The target is a PqqD family protein from Bacteroidota.

Target sequence: MDFKIIFLPVGYDIKDVNNDNTDINVVLPNNKVYFGTLFTQKNIQVLMEKDEQIFFWSTDMVIVKDLSKSTIHKAIQELFDTNYLTHAFSEIGNISEVFAMYKSFEAVPYIDLSIV

Starting nanobody, numbered sequentially along the chain: QVQLVESGGGLVQAGGSLRLSCAASGITSLIYSMAWYRQDPGKQRALVARIMRFGKTYYDDSVKGRFTISRDNAKNTVHLQMNSLKPEDTAVYYCNALGILFGQEYWGQGTQVTVSS

Folding the sequences together gives this model.
């Protein structure tokens, strides 16, 4: 298992996979934890229109086609496989530093994103 | 040092409204979630409403349609508009904030809401 994804704060809760954003941790077997936010293009448009913004920015931002489980898995797998995860998202510490009750990668819970 | 200060609690008759406010100060890192929790005597704090930094909201089923959480990013404040209040809404309400690093869960000191019949 190359990585685990934790959806913040309480799990996968995507209201519209074509128009939403989600904060995640990506956890690696080397015990490193990353933070980032996935956005759909439509959601960025909606957010900019709501506040009449002339630009949109966020730290640790990745734009995805949609927020389906399969798209999220493929996006994070690509970043992992290409070693760009550390450039797209911020490393925020080791498992035991970020999570009070998990001491190892094996102990970290995850959502199986291969299930439809 | 992040500090959360609640205001707006008090005594109100059933059917009335209150607006809780929480001001955050000392922010030095990303706060990705702000929330209101309630605590009944002898119980653990329970989530009432949460708002994420880009406006995504979550509500406990008991308050949906009656309570509205909102945030003002410019002032680093979060609000809970509490409408159609019921006696069972009586509790201490706490402001909560989540940062991205370990130990970055912050709580206010709480504000009492009392709804009389």
């Amino acid at each position: 298992m190359d990585f685990k994804i934790i959806f913040l704060p309480v799990g996968y809760d995507i209201k519209d996979v074509n128009n939403d954003n989600t904060d995640i941790n990506v956890v690696l077997p080397n015990n490193k934890v990353y933070f980032g936010t996935l956005f759909t293009q439509k959601n960025i448009q909606v957010l900019m229109e709501k506040d009449e913004q002339i630009f949109f920015w966020s730290t640790d931002m990745v734009i995805v086609k949609d927020l389906s489980k399969s798209t999220i898995h493929k996006a994070i797998q690509e970043l992992f496989d290409t070693n760009y995860l550390t450039h797209a998202f911020s490393e925020i510490g080791n498992i035991s530093e970020v999570f009070a009750m998990y001491k190892s990668f094996e102990a970290v819970p995850y959502i199986d994103l291969s299930i439809v | 040092q992040v500090q959360l200060v609640e205001s707006g609690g008090g005594l109100v008759q059933a059917g009335g409204s209150l607006r809780l406010s929480c001001a955050a100060s000392g922010i030095t890192s990303l706060i990705y979630s702000m929330a209101w929790y309630r605590q009944d005597p002898g119980k653990q704090r329970a989530l009432v409403a949460r708002i994420m930094r880009f406006g995504k909201t979550y509500y406990d089923d008991s308050v949906k349609g009656r309570f509205t959480i909102s945030r003002d990013n410019a002032k680093n404040t979060v609000h809970l508009q509490m409408n159609s209040l019921k006696p069972e809404d009586t509790a201490v309400y706490y402001c909560n904030a989540l940062g991205i690093l370990f130990g970055q869960e912050y709580w206010g000191q709480g504000t009492q809401v009392t709804v009389s019949s």

All structures and effects described here are computer predictions, not measurements.

The first candidate is R50G+L101F. In the starting binder, Arg50 of CDR2 rests on target Pro9, and Leu101 of CDR3 on target Ile92. Predicted affinity decreases, so the starting design remains the incumbent, the best so far. Phe101 still meets Ile92, but Gly50 has no side chain to cover Pro9, and binder Leu30 and Phe102 also lose contacts. Stripping position 50 is a plausible cause, though the edits are not separated.

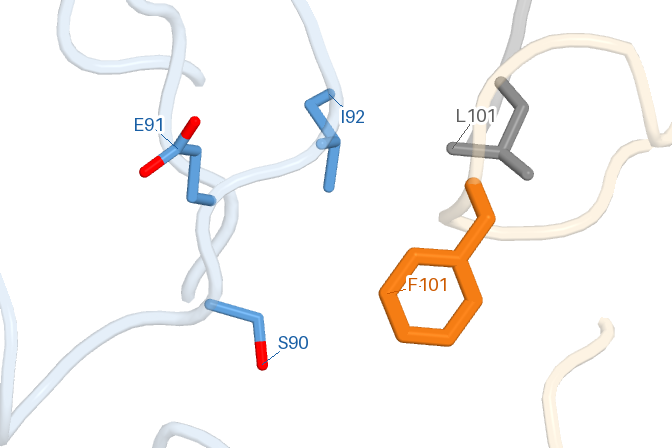
L101F beside target Ser90, Glu91 and Ile92, with the old side chain gray, the new one orange and target residues blue. In every panel, a dashed line is a polar contact in that particular model; the text goes by what most predictions agree on, which may be fewer bonds.

Next is L101F+F102P, both in CDR3. Leu101 touches target Ile92, while Phe102 lies across target Val98, Phe99 and Ala100. Predicted affinity increases, and this pair becomes the incumbent. Phe101 keeps the Ile92 contact, and Pro102 settles against the target's helical Glu97 and Val98. Proline may stiffen the loop while phenylalanine offers a broader nonpolar face, but neither edit can be credited alone.

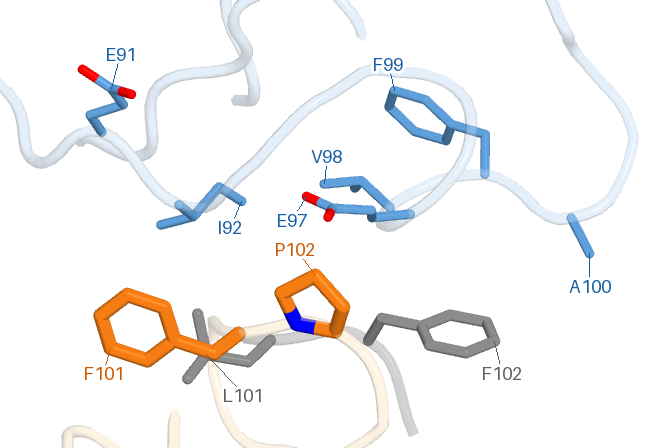
F102P and L101F near target Ile92, Glu97 and Val98.

Y32H edits a CDR1 tyrosine that packs against Leu8 and Phe35 on the target's strands. The result is a decrease in predicted affinity, and Tyr32 stays. Histidine holds on to Phe35 but loses Leu8. Its smaller, more polar ring probably covers this hydrophobic patch less well.

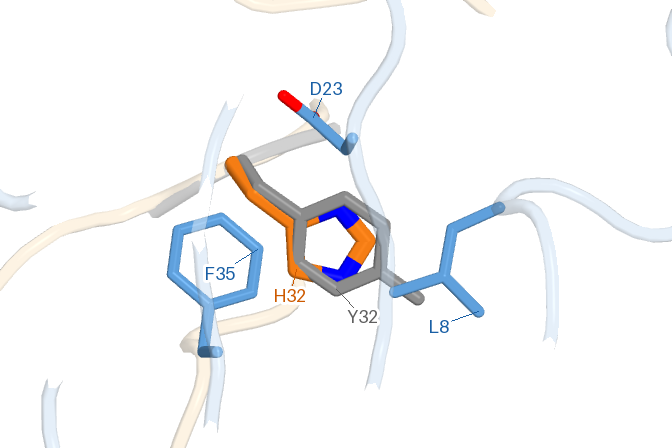
Y32H with target Leu8, Asp23 and Phe35.

F54L+I100V shrinks two nonpolar side chains. Phe54 in CDR2 sits among target Phe39, Leu47 and Phe56, and Ile100 in CDR3 spans target Phe35 and Ile92. Predicted affinity decreases, leaving the incumbent in place. Leu54 touches Asn21 and Phe39 but misses Leu47 and Phe56, while Val100 reaches only Phe35. Both sites lose hydrophobic coverage, and this candidate cannot show which loss matters.

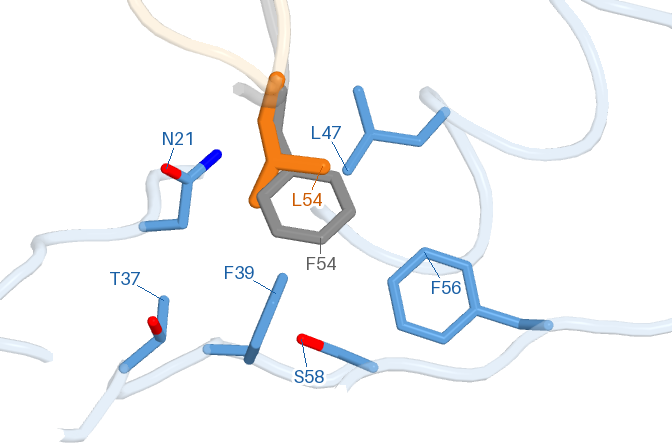
F54L among target Asn21, Phe39, Leu47 and Phe56.

I100F+F101Y enlarges neighboring CDR3 residues. Both touch target Ile92 in the incumbent, and Ile100 also touches target Phe35. The pair is set aside because predicted affinity decreases. Tyr101 stays on Ile92, but Phe100 retains only Phe35, and binder Leu30 comes off that same target ring. Crowding at position 100 could explain this, although the added hydroxyl at 101 may contribute.

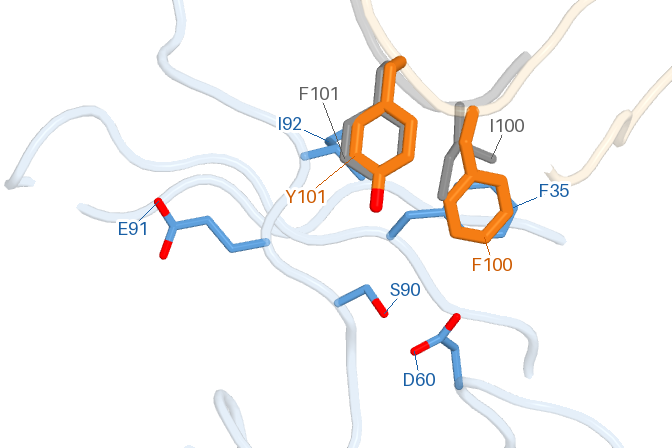
I100F and F101Y near target Phe35 and Ile92.

K56R exchanges one positive residue for another in CDR2. Lys56 forms a salt bridge with target Asp20, lies against target Asn21 and hydrogen bonds to its backbone. Predicted affinity is essentially unchanged, so the incumbent keeps lysine. Arginine preserves the Asp20 bridge, adds one to target Asp13 and moves the backbone hydrogen bond to Asp13. Either cation seems to suit these acidic loops, and the extra pairing may barely repay the cost of displacing water.

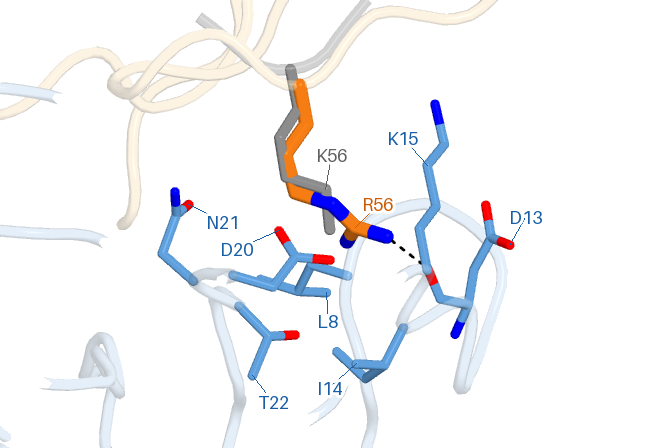
K56R with target Asp13, Asp20 and Asn21.

F101V replaces the CDR3 ring that lies on target Ile92. With valine there, predicted affinity decreases, and Phe101 is retained. Val101 only grazes Ile92. Since this is a single edit, it suggests that the position needs enough nonpolar reach to meet the target strand.

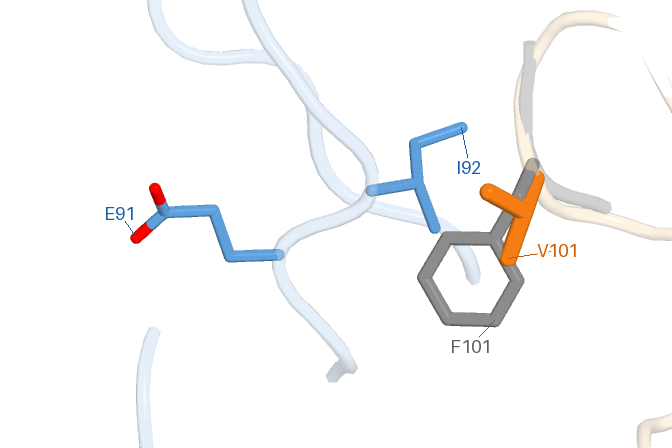
F101V beside target Glu91 and Ile92.

F54S+Y58N puts small polar residues in place of two CDR2 aromatics. Phe54 contacts target Phe39, Leu47 and Phe56, and Tyr58 contacts target Pro9. Predicted affinity decreases, and neither edit is kept. Ser54 hydrogen bonds to target Asn21 and still touches Phe39, but Asn58 finds no lasting partner. The binder also shifts on the target, taking its Arg50 and Met52 off Pro9. The new hydrogen bond apparently cannot make up for the lost nonpolar packing.

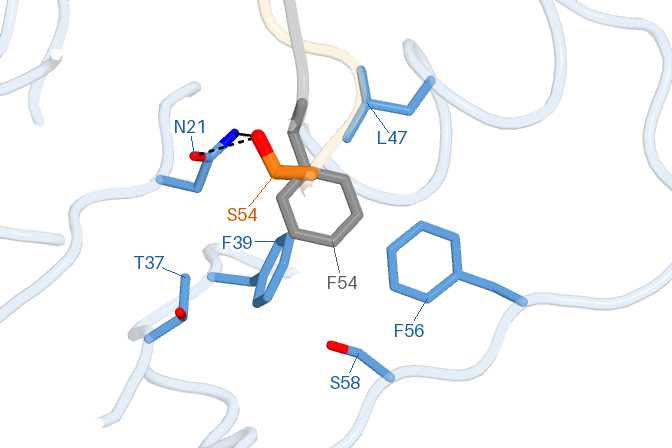
F54S with target Asn21, Phe39, Leu47 and Phe56.

In M52F+Y58K, both original CDR2 residues press on the target's loop residue Pro9. The incumbent stands, as predicted affinity decreases. Phe52 maintains the contact, whereas Lys58 makes no stable one. Proline rings pair well with aromatic faces, so losing the tyrosine is a reasonable explanation, but a poor fit of the stiffer Phe52 cannot be excluded.

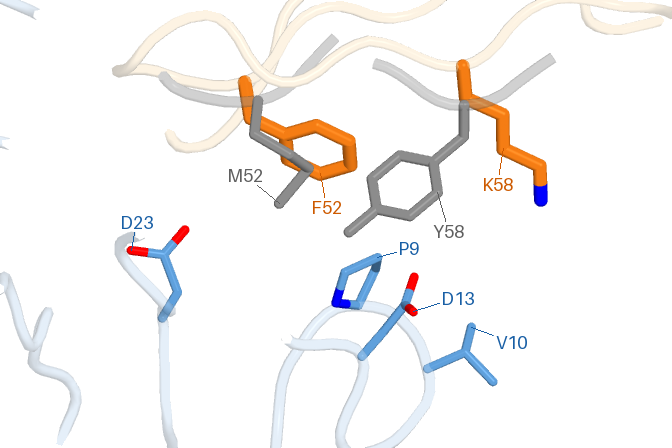
M52F and Y58K around target Pro9 and Val10.

I100F now appears by itself, replacing the isoleucine that bridges target Phe35 and Ile92. Predicted affinity decreases, and Ile100 stays. As in the earlier pair, Phe100 touches only Phe35, and binder Leu30 loses its own contact there. This edit is therefore unfavorable without Tyr101, perhaps because the ring is too bulky for the space.

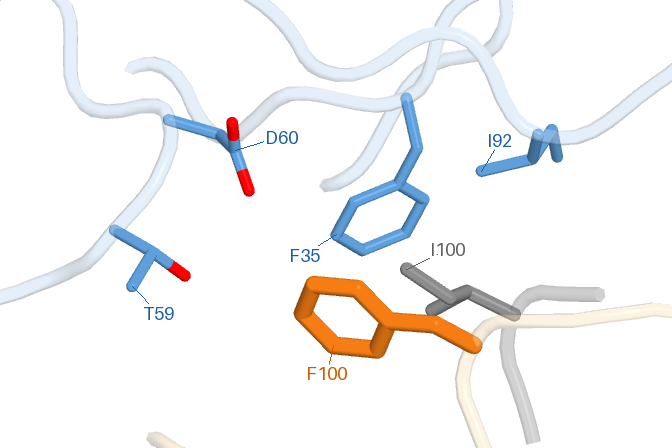
I100F near target Phe35 and Ile92.

F54M+P102I edits two separate contact sites. Phe54 occupies the cluster of target Phe39, Leu47 and Phe56, and Pro102 leans on target Glu97 and Val98. Predicted affinity decreases sharply, so both are retained. Met54 touches Phe39, Phe56 and Ser58 of the target but not Leu47. Ile102 packs on target Phe99 and forms a backbone hydrogen bond with Val98. Binder Arg53 gains contacts, while Arg50 leaves Pro9. The contacts do not readily explain so large a decrease, though giving up two rigid rings may play a part.

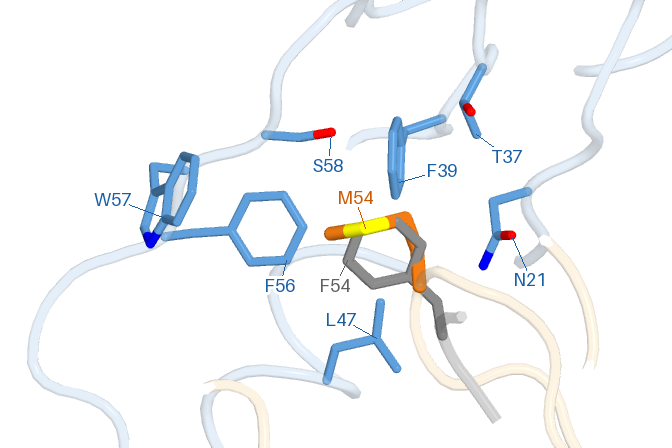
F54M among target Phe39, Leu47, Phe56 and Ser58.

R53K+P102Q follows. Arg53 in CDR2 hydrogen bonds to target Ser58, and Pro102 contacts target Glu97 and Val98. There is a decrease in predicted affinity, and the incumbent is unchanged. Lys53 has no persistent contact, and Gln102 merely brushes target Ile92, Glu97 and Val98. In CDR1, Leu30 and Tyr32 also lose packing. Preserving the charge does not preserve the hydrogen bond, and flexible glutamine probably sits less snugly than proline, but their shares of the effect are unknown.

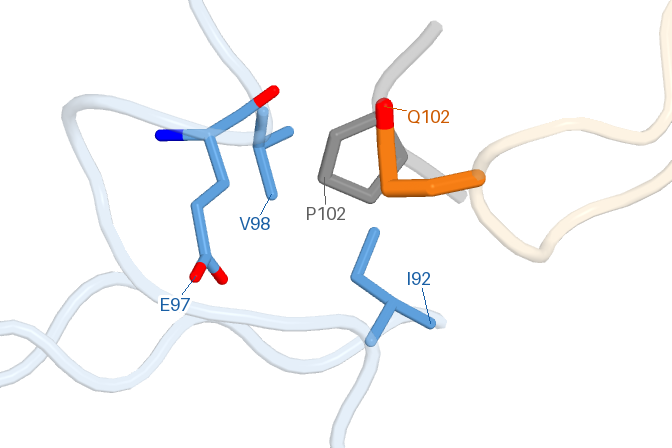
P102Q beside target Ile92, Glu97 and Val98.

I100V on its own trims one carbon from the side chain touching target Phe35 and Ile92. Predicted affinity holds about level, and the incumbent keeps Ile100. Valine retains Phe35 and gives up Ile92, so that particular contact appears dispensable. This also points to F54L as the likelier source of the decrease with F54L+I100V.

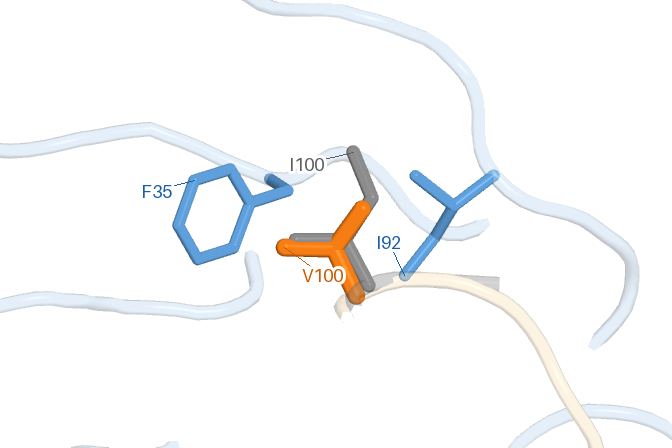
I100V with target Phe35 and Ile92.

L30R places a charge in CDR1, where Leu30 packs against target Phe35. Predicted affinity increases, making this the incumbent, with L101F and F102P carried along. Arg30 leaves Phe35, forms a salt bridge with target Asp60 and hydrogen bonds to target Thr59 and Ser90. Binder Phe54 also picks up target Thr37. The long arginine side chain seems to reach a polar site that leucine cannot use, while binder Tyr32 and Ile100 continue to cover Phe35.

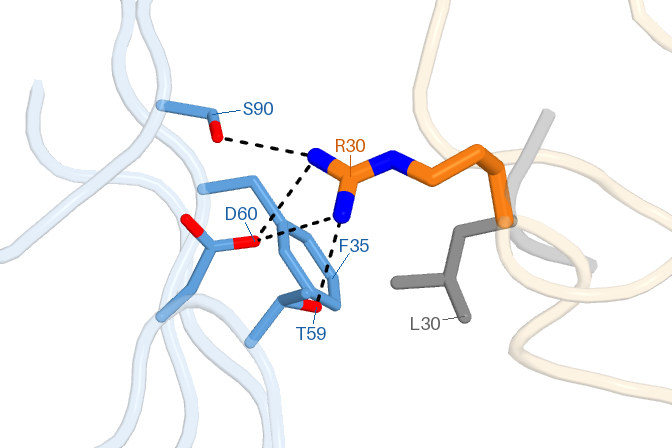
L30R with target Phe35, Thr59, Asp60 and Ser90.

Y58I replaces a CDR2 tyrosine that, in this incumbent, covers target Pro9 and Val10. The edit decreases predicted affinity and is dropped. Isoleucine keeps Pro9 but not Val10. Hydrophobicity alone seems insufficient here, and with the asparagine and lysine candidates, this suggests that the loop prefers a broad aromatic face.

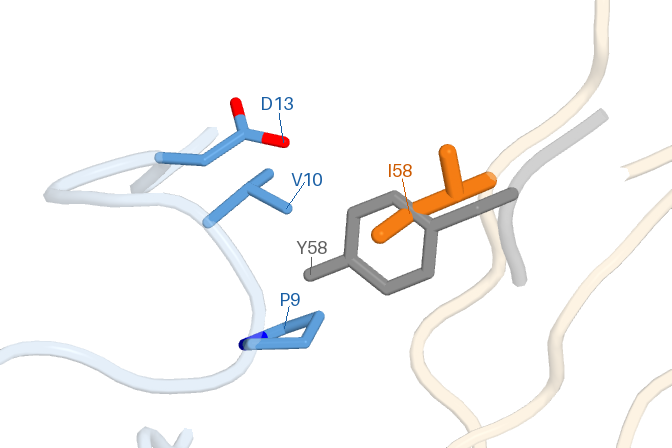
Y58I near target Pro9, Val10 and Asp13.

I100L changes the shape, but not the size, of the residue spanning target Phe35 and Ile92. Predicted affinity decreases, so isoleucine remains. Leu100 touches only Phe35, and binder Tyr32 loses target Leu8. Valine gives up Ile92 at little cost, so that loss alone is an unlikely explanation. Isoleucine and valine both branch at the beta carbon, unlike leucine and phenylalanine, and that shape may fit better beside CDR1.

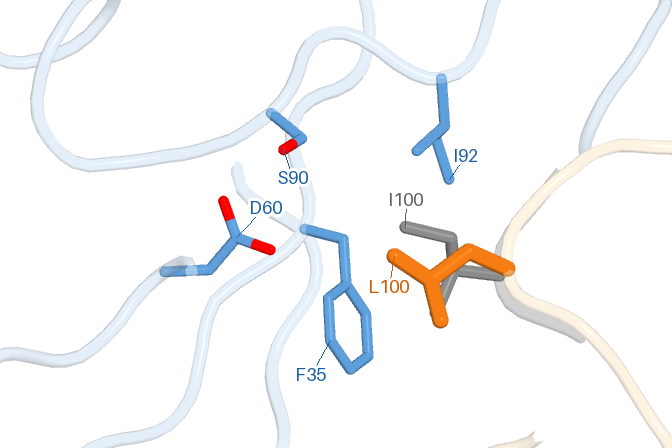
I100L near target Phe35 and Ile92.

S33A+F101V combines an edit to Ser33 in CDR1, which has no regular target contact, with one to Phe101, which rests on target Ile92. A large decrease in predicted affinity follows, and the incumbent is kept. Ala33 likewise makes no steady contact, and Val101 scarcely reaches Ile92. Binder Arg50 loses target Pro9, and Tyr58 loses target Val10. The decrease is greater than for F101V alone, so Ser33 may support the binder's loops, though the incumbent also differs between the two comparisons.

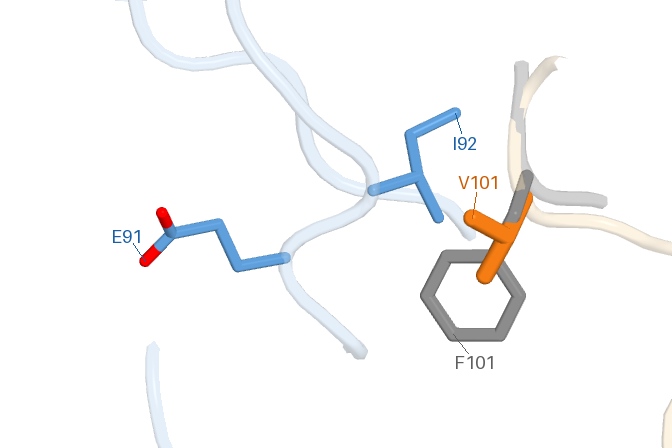
F101V next to target Glu91 and Ile92.

The best design overall is L30R+L101F+F102P. Its predicted affinity is far above that of the starting nanobody, and its interface is modelled with confidence.

Final sequence: QVQLVESGGGLVQAGGSLRLSCAASGITSRIYSMAWYRQDPGKQRALVARIMRFGKTYYDDSVKGRFTISRDNAKNTVHLQMNSLKPEDTAVYYCNALGIFPGQEYWGQGTQVTVSS

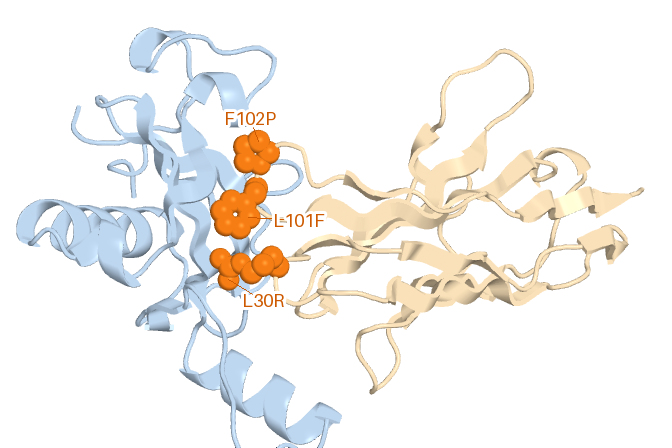
The final complex, with the target pale blue, the binder pale orange and the side chains that differ from the start as orange spheres.

Against this target, the predictions favor closely fitted nonpolar packing accompanied by well-placed positive charges. In CDR1, they favor arginine at binder position 30, reaching target Asp60, Thr59 and Ser90, and tyrosine at 32, covering target Leu8 and Phe35. In CDR2, they favor phenylalanine at 54 against target Phe39, Leu47 and Phe56, and lysine or arginine at 56 facing target Asp20. Binder Tyr58 is preferred over target Pro9 and Val10. Binder Arg50 and Met52 also cover Pro9, although neither is edited alone.

In CDR3, the predictions favor a beta-branched isoleucine or valine at 100 on target Phe35 and a large nonpolar residue such as phenylalanine at 101 on target Ile92. Proline at 102 suits the target helix at Glu97 and Val98, with the caveat that all the evidence comes from paired edits.

The predictions argue against replacing the aromatics at binder positions 32, 54, 58 and 101 with smaller or more polar residues, and against leucine or phenylalanine at 100. An added hydrogen bond or salt bridge does not by itself raise predicted affinity, and the successful charged edit is one that leaves the neighboring hydrophobic surface covered.